# A nanobody meets an Mrr domain, one mutant at a time

The target is a type IV restriction endonuclease Mrr domain-containing protein: MSKEMRKGTDFEQDTADFFAAVLGDDRIERRVKHGHNDRGDIAGLYVRGKRTVVECKNCNEMRLSDWVNQAEEERLNDDAEFGVVVHKRRGCGQKKFGQNYCTMTLETFAAIIAGAHELLEECNAD

The starting binder is a 119-residue nanobody: QVQLAETGGGLVQPGGARTLSCAASESIKGMASLGWYRQAPGKPRELVAEISIHRKTDYGDSLKGRFTISRDNAANTVNLQMNNLAPEDTALYYCNAERYPGGYLLDYWGQGTQVTVSS

Predicted structure:
Amino acid sequence: MSKEMRKGTDFEQDTADFFAAVLGDDRIERRVKHGHNDRGDIAGLYVRGKRTVVECKNCNEMRLSDWVNQAEEERLNDDAEFGVVVHKRRGCGQKKFGQNYCTMTLETFAAIIAGAHELLEECNAD
Amino acid sequence: QVQLAETGGGLVQPGGARTLSCAASESIKGMASLGWYRQAPGKPRELVAEISIHRKTDYGDSLKGRFTISRDNAANTVNLQMNNLAPEDTALYYCNAERYPGGYLLDYWGQGTQVTVSS
Repeated sequence: MSKEMRKGTDFEQDTADFFAAVLGDDRIERRVKHGHNDRGDIAGLYVRGKRTVVECKNCNEMRLSDWVNQAEEERLNDDAEFGVVVHKRRGCGQKKFGQNYCTMTLETFAAIIAGAHELLEECNAD
Repeated sequence: QVQLAETGGGLVQPGGARTLSCAASESIKGMASLGWYRQAPGKPRELVAEISIHRKTDYGDSLKGRFTISRDNAANTVNLQMNNLAPEDTALYYCNAERYPGGYLLDYWGQGTQVTVSS
């Protein structure tokens, strides 16, 4: 039994659909934007009760430094606690959507584990 | 394994209406997509209607306006309202669900319910 190919979605919409489905929360949706890239591409995503911005990239070239810096700017604009980049992995279409990449700084990942940036301890100087 | 059970089929007069319902064995809140497909004998299966988790809809050619899909998360059902039925709508109607266990999209299908519009 062949299913017709899913039609008309883009990477940002697919990302919103993925999060909404796996987290069981249809309030996670594609952000309707005023202006370019101000607050990320996904609305309604919370991690440990903290707002999290997502910047979506469907590009052939990997520009991780630029993308992470963009996500950080959007995080500050939204007054969010975390910012991440969801980006296309070659060969991961709609059937393997969860296998696409999520990139963040190491500090952001640690902050997610701890529950907030404020909960991170500074490294000691000698 | 998600089990899907269709109800609401049967014999209908031309111009009549009918609502098909599909009940799922697991919560539909996490289904990325829910839909209805149909197949008449000797014809290929075709999309009737599909609804995303964000309630975006897509309909088969010429069915928009007569057919309406909805998902009811509280009742755990996906429904198809069919209006102004004609003999060409006679088919076996299948419920379909998609979800992401383990990061991969998987399909589930019901056994189908027959809708027959008398000629």

Residues are numbered sequentially along each chain, with no antibody scheme. The site has three parts. At the target's N-terminus, K3 meets the binder's Y37, E50, N96 and E98. A target helix bearing D17, A20 and A21 lies against CDR2 and leads into a loop with D25 and D26. Finally, the binder's CDR3 runs along target Q94 to Q99.

Every structure and outcome here is a computed prediction, untested by experiment. Each mutant is built from, and compared with, the best design so far: the incumbent.

## CDR3 and its neighbors on the helix

True or false: with N96→Q/Y100→L, the binder no longer binds as well as the starting design.

Prediction: true, it binds less well. In the incumbent, N96 hydrogen-bonds to target K3, while Y100 rests against target F18, A21, V22 and F97. Glutamine may overreach the lysine, and leucine may cover that greasy patch less fully than a ring. The mutant has no reliable placement, so its contacts are unknown.

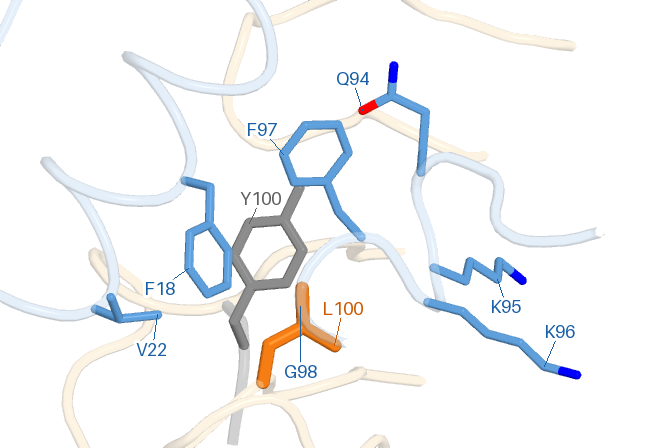
Y100→L near target F18, V22 and F97, with the old side chain gray, the new one orange and target residues blue. Only one of the repeated predictions is pictured each time, with dashes for its possible hydrogen bonds; a bond that most other predictions lack is treated as absent in the text.

Is binding worse or better with R55→Q/Y100→V?

Prediction: worse. The binder's R55 only grazes target D26, though glutamine gives up its attraction to that acid. Short, branched valine probably cannot span the patch Y100 covers. With the pose uncertain, either substitution could be responsible.

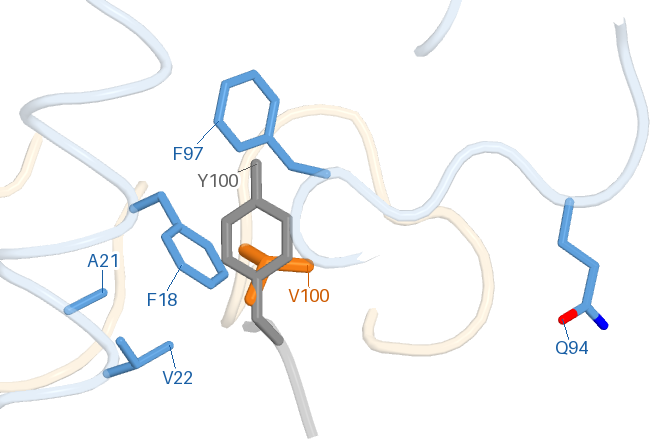
Y100→V beside target F18, A21, V22 and F97.

Would I53→G/R55→E/Y104→G hurt the binder's grip?

Prediction: yes, it would weaken binding. The binder's I53 lies on target D17, A20 and A21, and its Y104 leans on target K96 and Q99. Glycines remove both side chains, while E55 puts an acid near target D26. All are plausible costs, and no clear binding mode emerges.

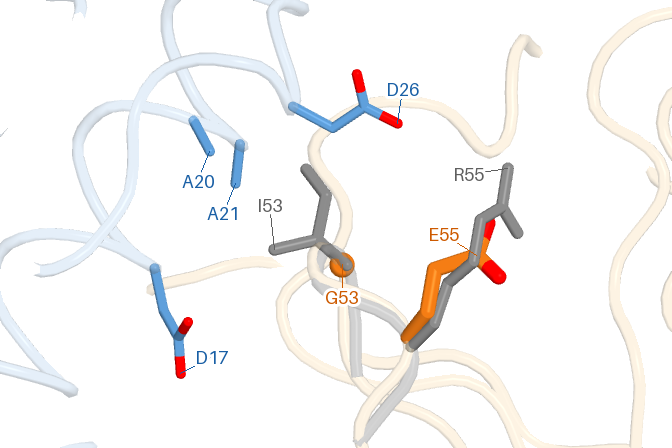
I53→G/R55→E laid onto the earlier pose, with target D17, A20, A21 and D26.

Claim: I53→V/Y100→F/G103→S makes a better binder than the incumbent. Agree or disagree?

Prediction: disagree, it binds worse. Valine trims a carbon from the binder's helix contact, phenylalanine drops the tyrosine hydroxyl, and serine restricts a backbone that hydrogen-bonds to target G98. These look like mild changes, yet the complex is poorly defined, and we cannot say which matters.

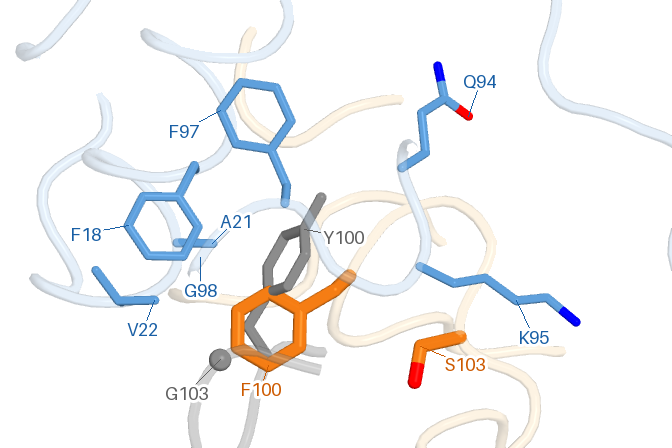
Y100→F/G103→S laid onto the earlier pose, near target F18, V22, F97 and G98.

## CDR2 and the acidic end of the helix

Does A32→K/H54→K cost us anything in binding?

Prediction: yes, binding suffers. The binder's H54 nestles among target A16, D17, I28 and E29, hydrogen-bonding to D17 and the I28 backbone. Lysine suits the local charge but may not reproduce that geometry. In CDR1, the other lysine brings a charge close to nonpolar target A21, which A32 just brushes. No trustworthy pose is available to test either idea.

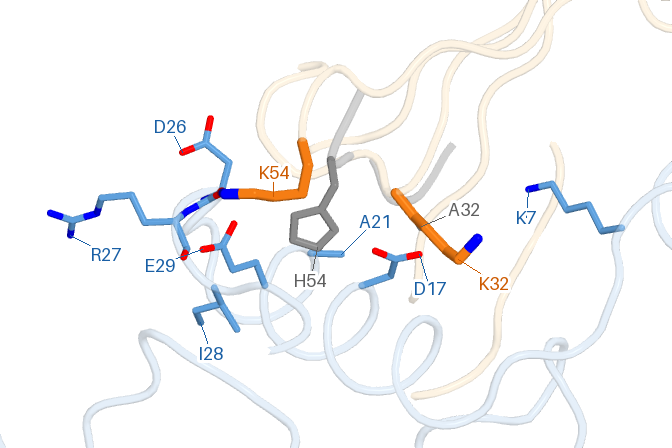
A32→K/H54→K with target D17, A21, D26, I28 and E29.

Does H54→R alone improve binding?

Prediction: no, it makes binding worse. Arginine looks like a natural partner for target D17 and E29, but the mutant finds no dependable pose. In this background, a complementary charge apparently does not make up for losing the histidine's fit.

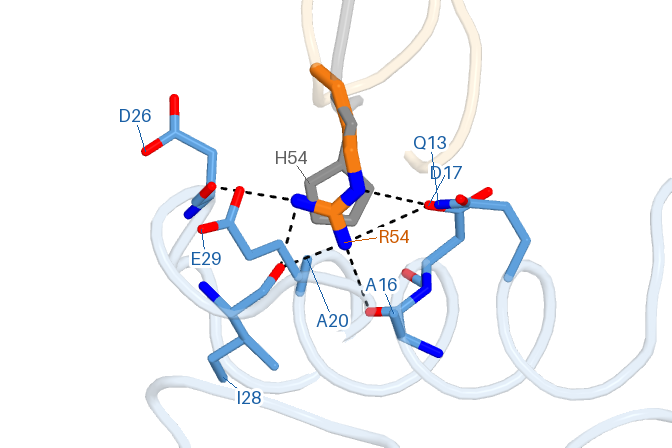
H54→R among target A16, D17, D26, I28 and E29.

## CDR2 and CDR3 together

True or false: with K56→R/Y100→Q, the binder falls behind the incumbent.

Prediction: true, it binds less well. The binder's K56 touches target Q13, and arginine preserves its charge. Glutamine at 100 is the bigger departure, offering a polar amide to target F18, V22 and F97. That makes it the likelier culprit, although the mutant's placement is unresolved.

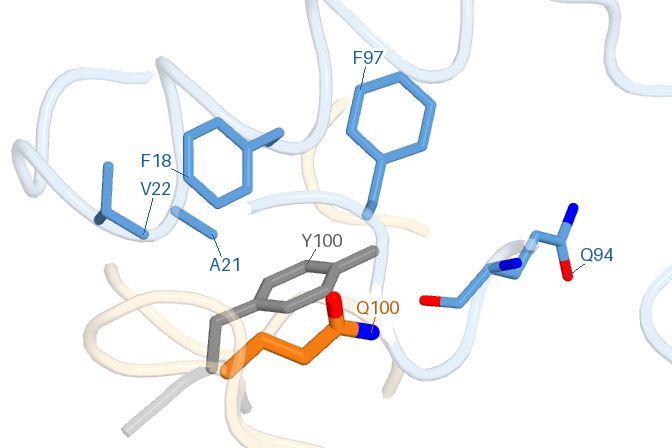
Y100→Q laid onto the earlier pose, beside target F18, A21, V22 and F97.

Is binding worse or better with H54→Q/G103→T/L105→I?

Prediction: worse. The binder's G103 and L105 make backbone hydrogen bonds with target G98 and K95, respectively. Threonine and isoleucine both branch next to the backbone and could disturb that pairing, while glutamine removes the ring beside target D17. There is no credible pose to separate these effects.

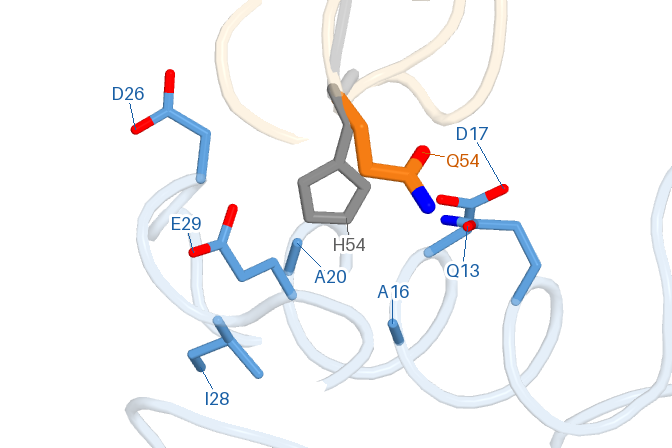
H54→Q near target A16, D17, I28 and E29.

## CDR1 along the helix and the G24 loop

Would G30→F/A32→L/G103→S hurt the binder's grip?

Prediction: no, it would improve it. The binder's G30 and A32 hardly reach target A21. Now F30 lies across target G24, D25 and D26, and L32 sits on target D17 and A21. The binder's Y100 also gains a hydrogen bond to the target's Q94 backbone.

S103, however, only skims target Q99, without the glycine's backbone bond to G98, and binder Y104 lets go of Q99. The added CDR1 packing is thus the likelier source of the gain, though no substitution is isolated. All three carry forward in the new incumbent.

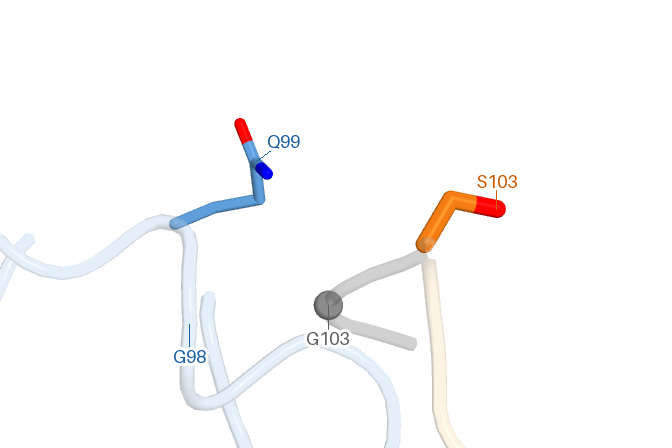
G103→S next to target G98 and Q99.

Claim: L32→N/S52→Y makes a better binder than the incumbent. Agree or disagree?

Prediction: disagree, it's about equal. The binder adopts a different pose. Position 32 leaves the helix, with asparagine only glancing off target K95. Position 52, formerly at the edge of target D17, now presses a tyrosine against target Q94 and K95. One set of contacts seems to be traded for another, and the incumbent stays.

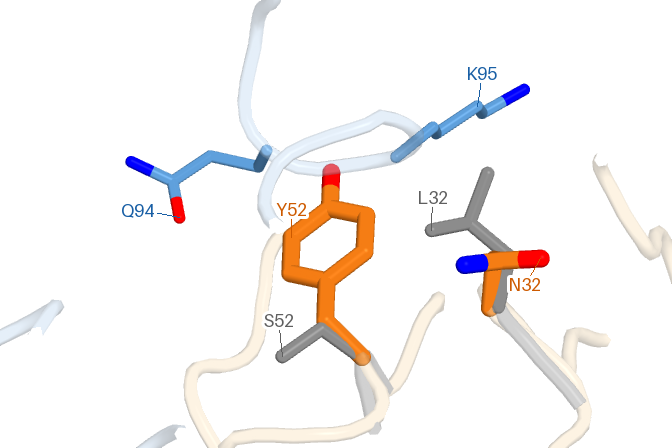
L32→N/S52→Y near target Q94 and K95, with the old binder laid onto the new pose.

Does F30→H/L32→Y cost us anything in binding?

Prediction: yes, a great deal. Histidine offers the target's G24 loop a smaller, more polar ring, and tyrosine may be too bulky for leucine's place against target D17 and A21. The mutant cannot be placed with confidence, so both explanations remain guesses.

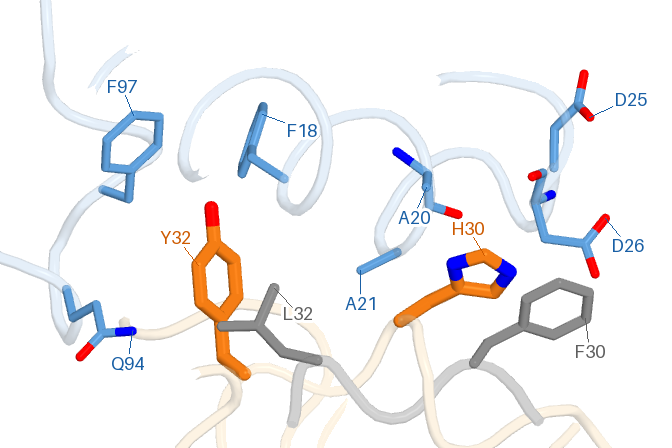
F30→H/L32→Y with target A20, A21, D25, D26 and Q94.

Does K29→N/F30→T/Y100→H improve binding?

Prediction: no, it makes binding far worse. The binder's K29 has little contact with target D26 to lose. But threonine removes the ring on the target's G24 loop, and histidine is less suited than Y100 to covering target F18 and V22 while reaching the Q94 backbone. Weakening both patches could explain why no convincing complex forms.

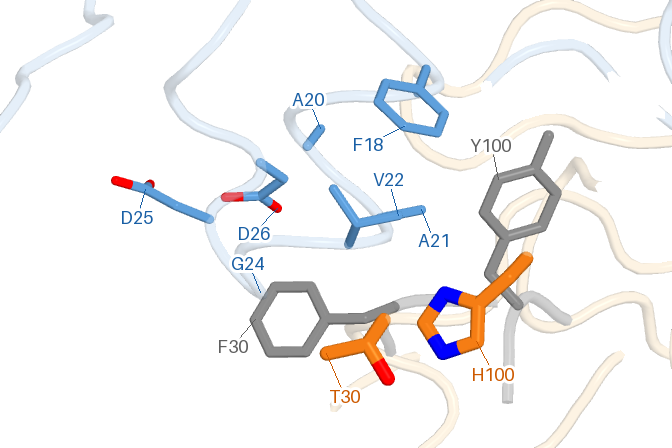
Y100→H/F30→T near target F18, V22, G24, D25 and D26.

## Either side of target D26

True or false: with H54→S, the binder no longer binds as well as the incumbent.

Prediction: false, it binds about as well. Serine gives up the histidine's packing and its bonds to the target's D26 and I28 backbone, but hydrogen-bonds to target Q13 and D17. As the pose shifts, binder K29 forms a salt bridge with target D26, and binder S52 and Y100 bond to target D17 and the G98 backbone, respectively.

In exchange, target K3 loses its packing with binder Y37 and its bond to N96, and target R6 loses its salt bridge with binder E50. Gains and losses appear to cancel, so the incumbent keeps H54.

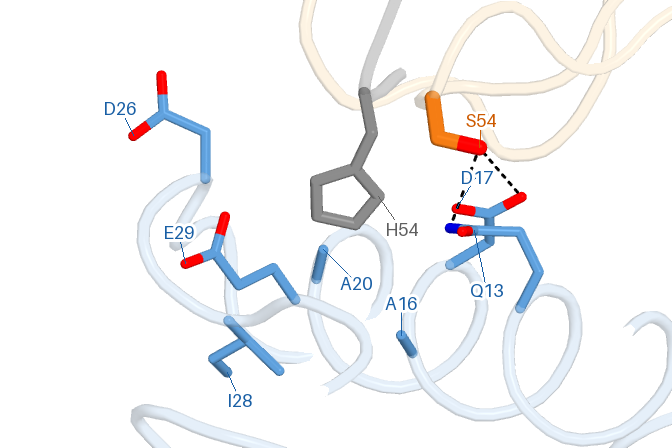
H54→S with target Q13, D17, D26 and I28.

Is binding worse or better with F30→E/L105→Q?

Prediction: far worse. Glutamate replaces the binder's ring with a negative charge beside target D25 and D26, inviting repulsion. Glutamine replaces the leucine that lies along target Q94 and K95. Both could contribute, and the mutant's position on the target is left in doubt.

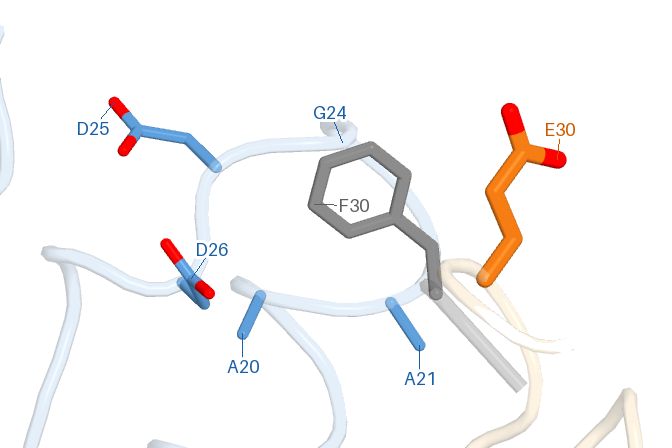
F30→E laid onto the earlier pose, beside target G24, D25 and D26.

Would K29→L hurt the binder's grip?

Prediction: no, it would greatly improve it. The lysine sits near target D26 but scarcely engages it. Leucine instead settles on target G24, where the absence of a side chain lets a nonpolar group approach the backbone.

The binder's F30 moves off target D25 and D26 onto L23, its L32 reaches target Q94, and its N73 hydrogen-bonds to target D26. This single substitution seems to seat CDR1 on a more hydrophobic surface, and it joins the incumbent.

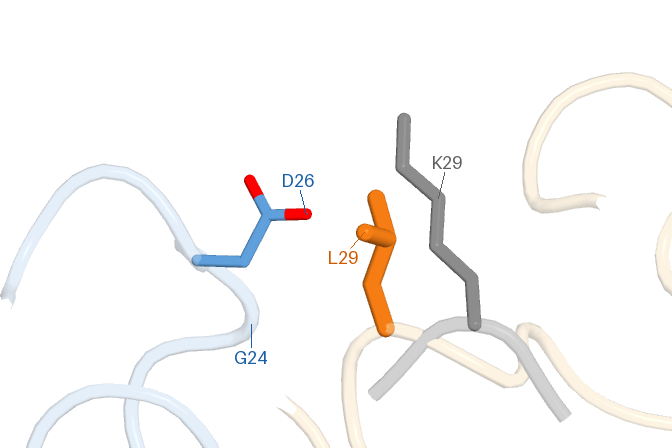
K29→L beside target G24 and D26.

Claim: L29→R/H54→R makes a better binder than the incumbent. Agree or disagree?

Prediction: disagree, it binds far worse. The new contacts look attractive. The binder's R29 forms a salt bridge with target D26, while R54 forms one with target D17 and hydrogen-bonds to the backbone of target A16, D26 and I28.

But the leucine on target G24 is gone, binder F30 slips from target L23 back to D26, and binder N73 loses its bond. The salt bridges apparently cannot repay the loss of that CDR1 arrangement.

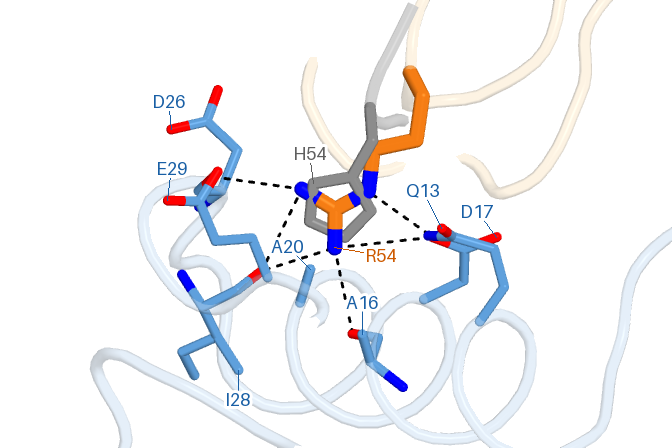
H54→R among target A16, D17, D26, I28 and E29.

Does H54→R/P101→E cost us anything in binding?

Prediction: no, it gains binding. The binder's R54 makes the same contacts as in the previous mutant, this time with L29 retained, which points to L29→R as the earlier problem. Neither proline nor glutamate at 101 touches the target consistently. Nearby, though, binder S103 gains backbone hydrogen bonds with target F97 and G98, and in the framework R45 meets target M1.

Removing proline may let CDR3 settle. Since H54→R alone was predicted to weaken the starting design, its value may depend on its surroundings, and neither substitution can take sole credit. Both are kept.

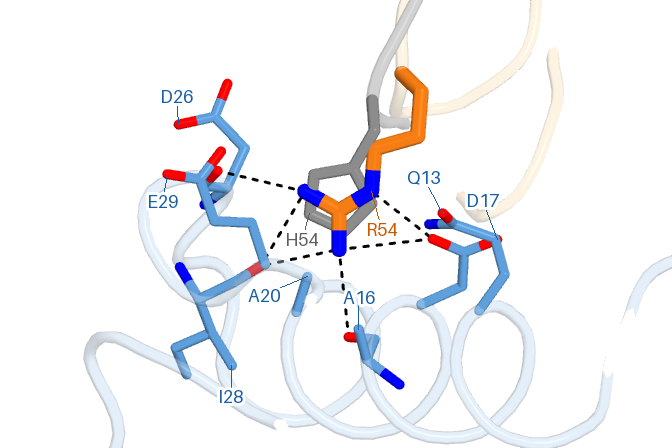
H54→R with target A16, D17, D26, I28 and E29.

## What this target wants

The best design carries K29→L/G30→F/A32→L/H54→R/P101→E/G103→S. It has a confidently modelled interface and is predicted to bind far better than the start.

Its sequence is: QVQLAETGGGLVQPGGARTLSCAASESILFMLSLGWYRQAPGKPRELVAEISIRRKTDYGDSLKGRFTISRDNAANTVNLQMNNLAPEDTALYYCNAERYEGSYLLDYWGQGTQVTVSS

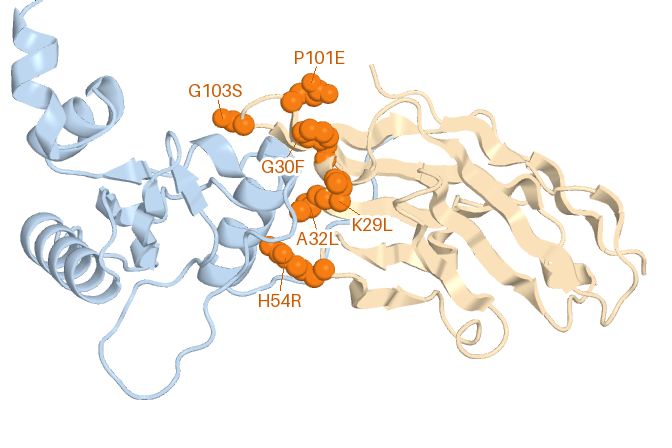
The final complex, with the target pale blue, the binder pale orange and side chains that differ from the start as orange spheres.

The predictions favor a hydrophobic CDR1, with L29 on target G24, F30 over target V22 to G24, and L32 on target A21. Leucine at 29 has the clearest individual support. In CDR2, they favor keeping I53 on the helix and having a hydrogen-bond donor at 54 for target D17. Arginine serves in the final background, while histidine and serine perform similarly in an earlier one.

In CDR3, they favor tyrosine at 100, covering target F18, V22 and F97 while bonding to the Q94 backbone. Every mutant replacing it is predicted to bind worse, although each has other changes too. The binder's S103, Y104 and L105 follow target Q94 to Q99, with backbone pairing at 103 and 105. Its acidic E50 and E98 hold target K3 and R6, helped at K3 by Y37, N96 and W109.

The predictions argue against shrinking the nonpolar contacts, crowding position 32 or placing an acid by target D25 and D26. They also warn against chasing a salt bridge from position 29 at the expense of CDR1 packing.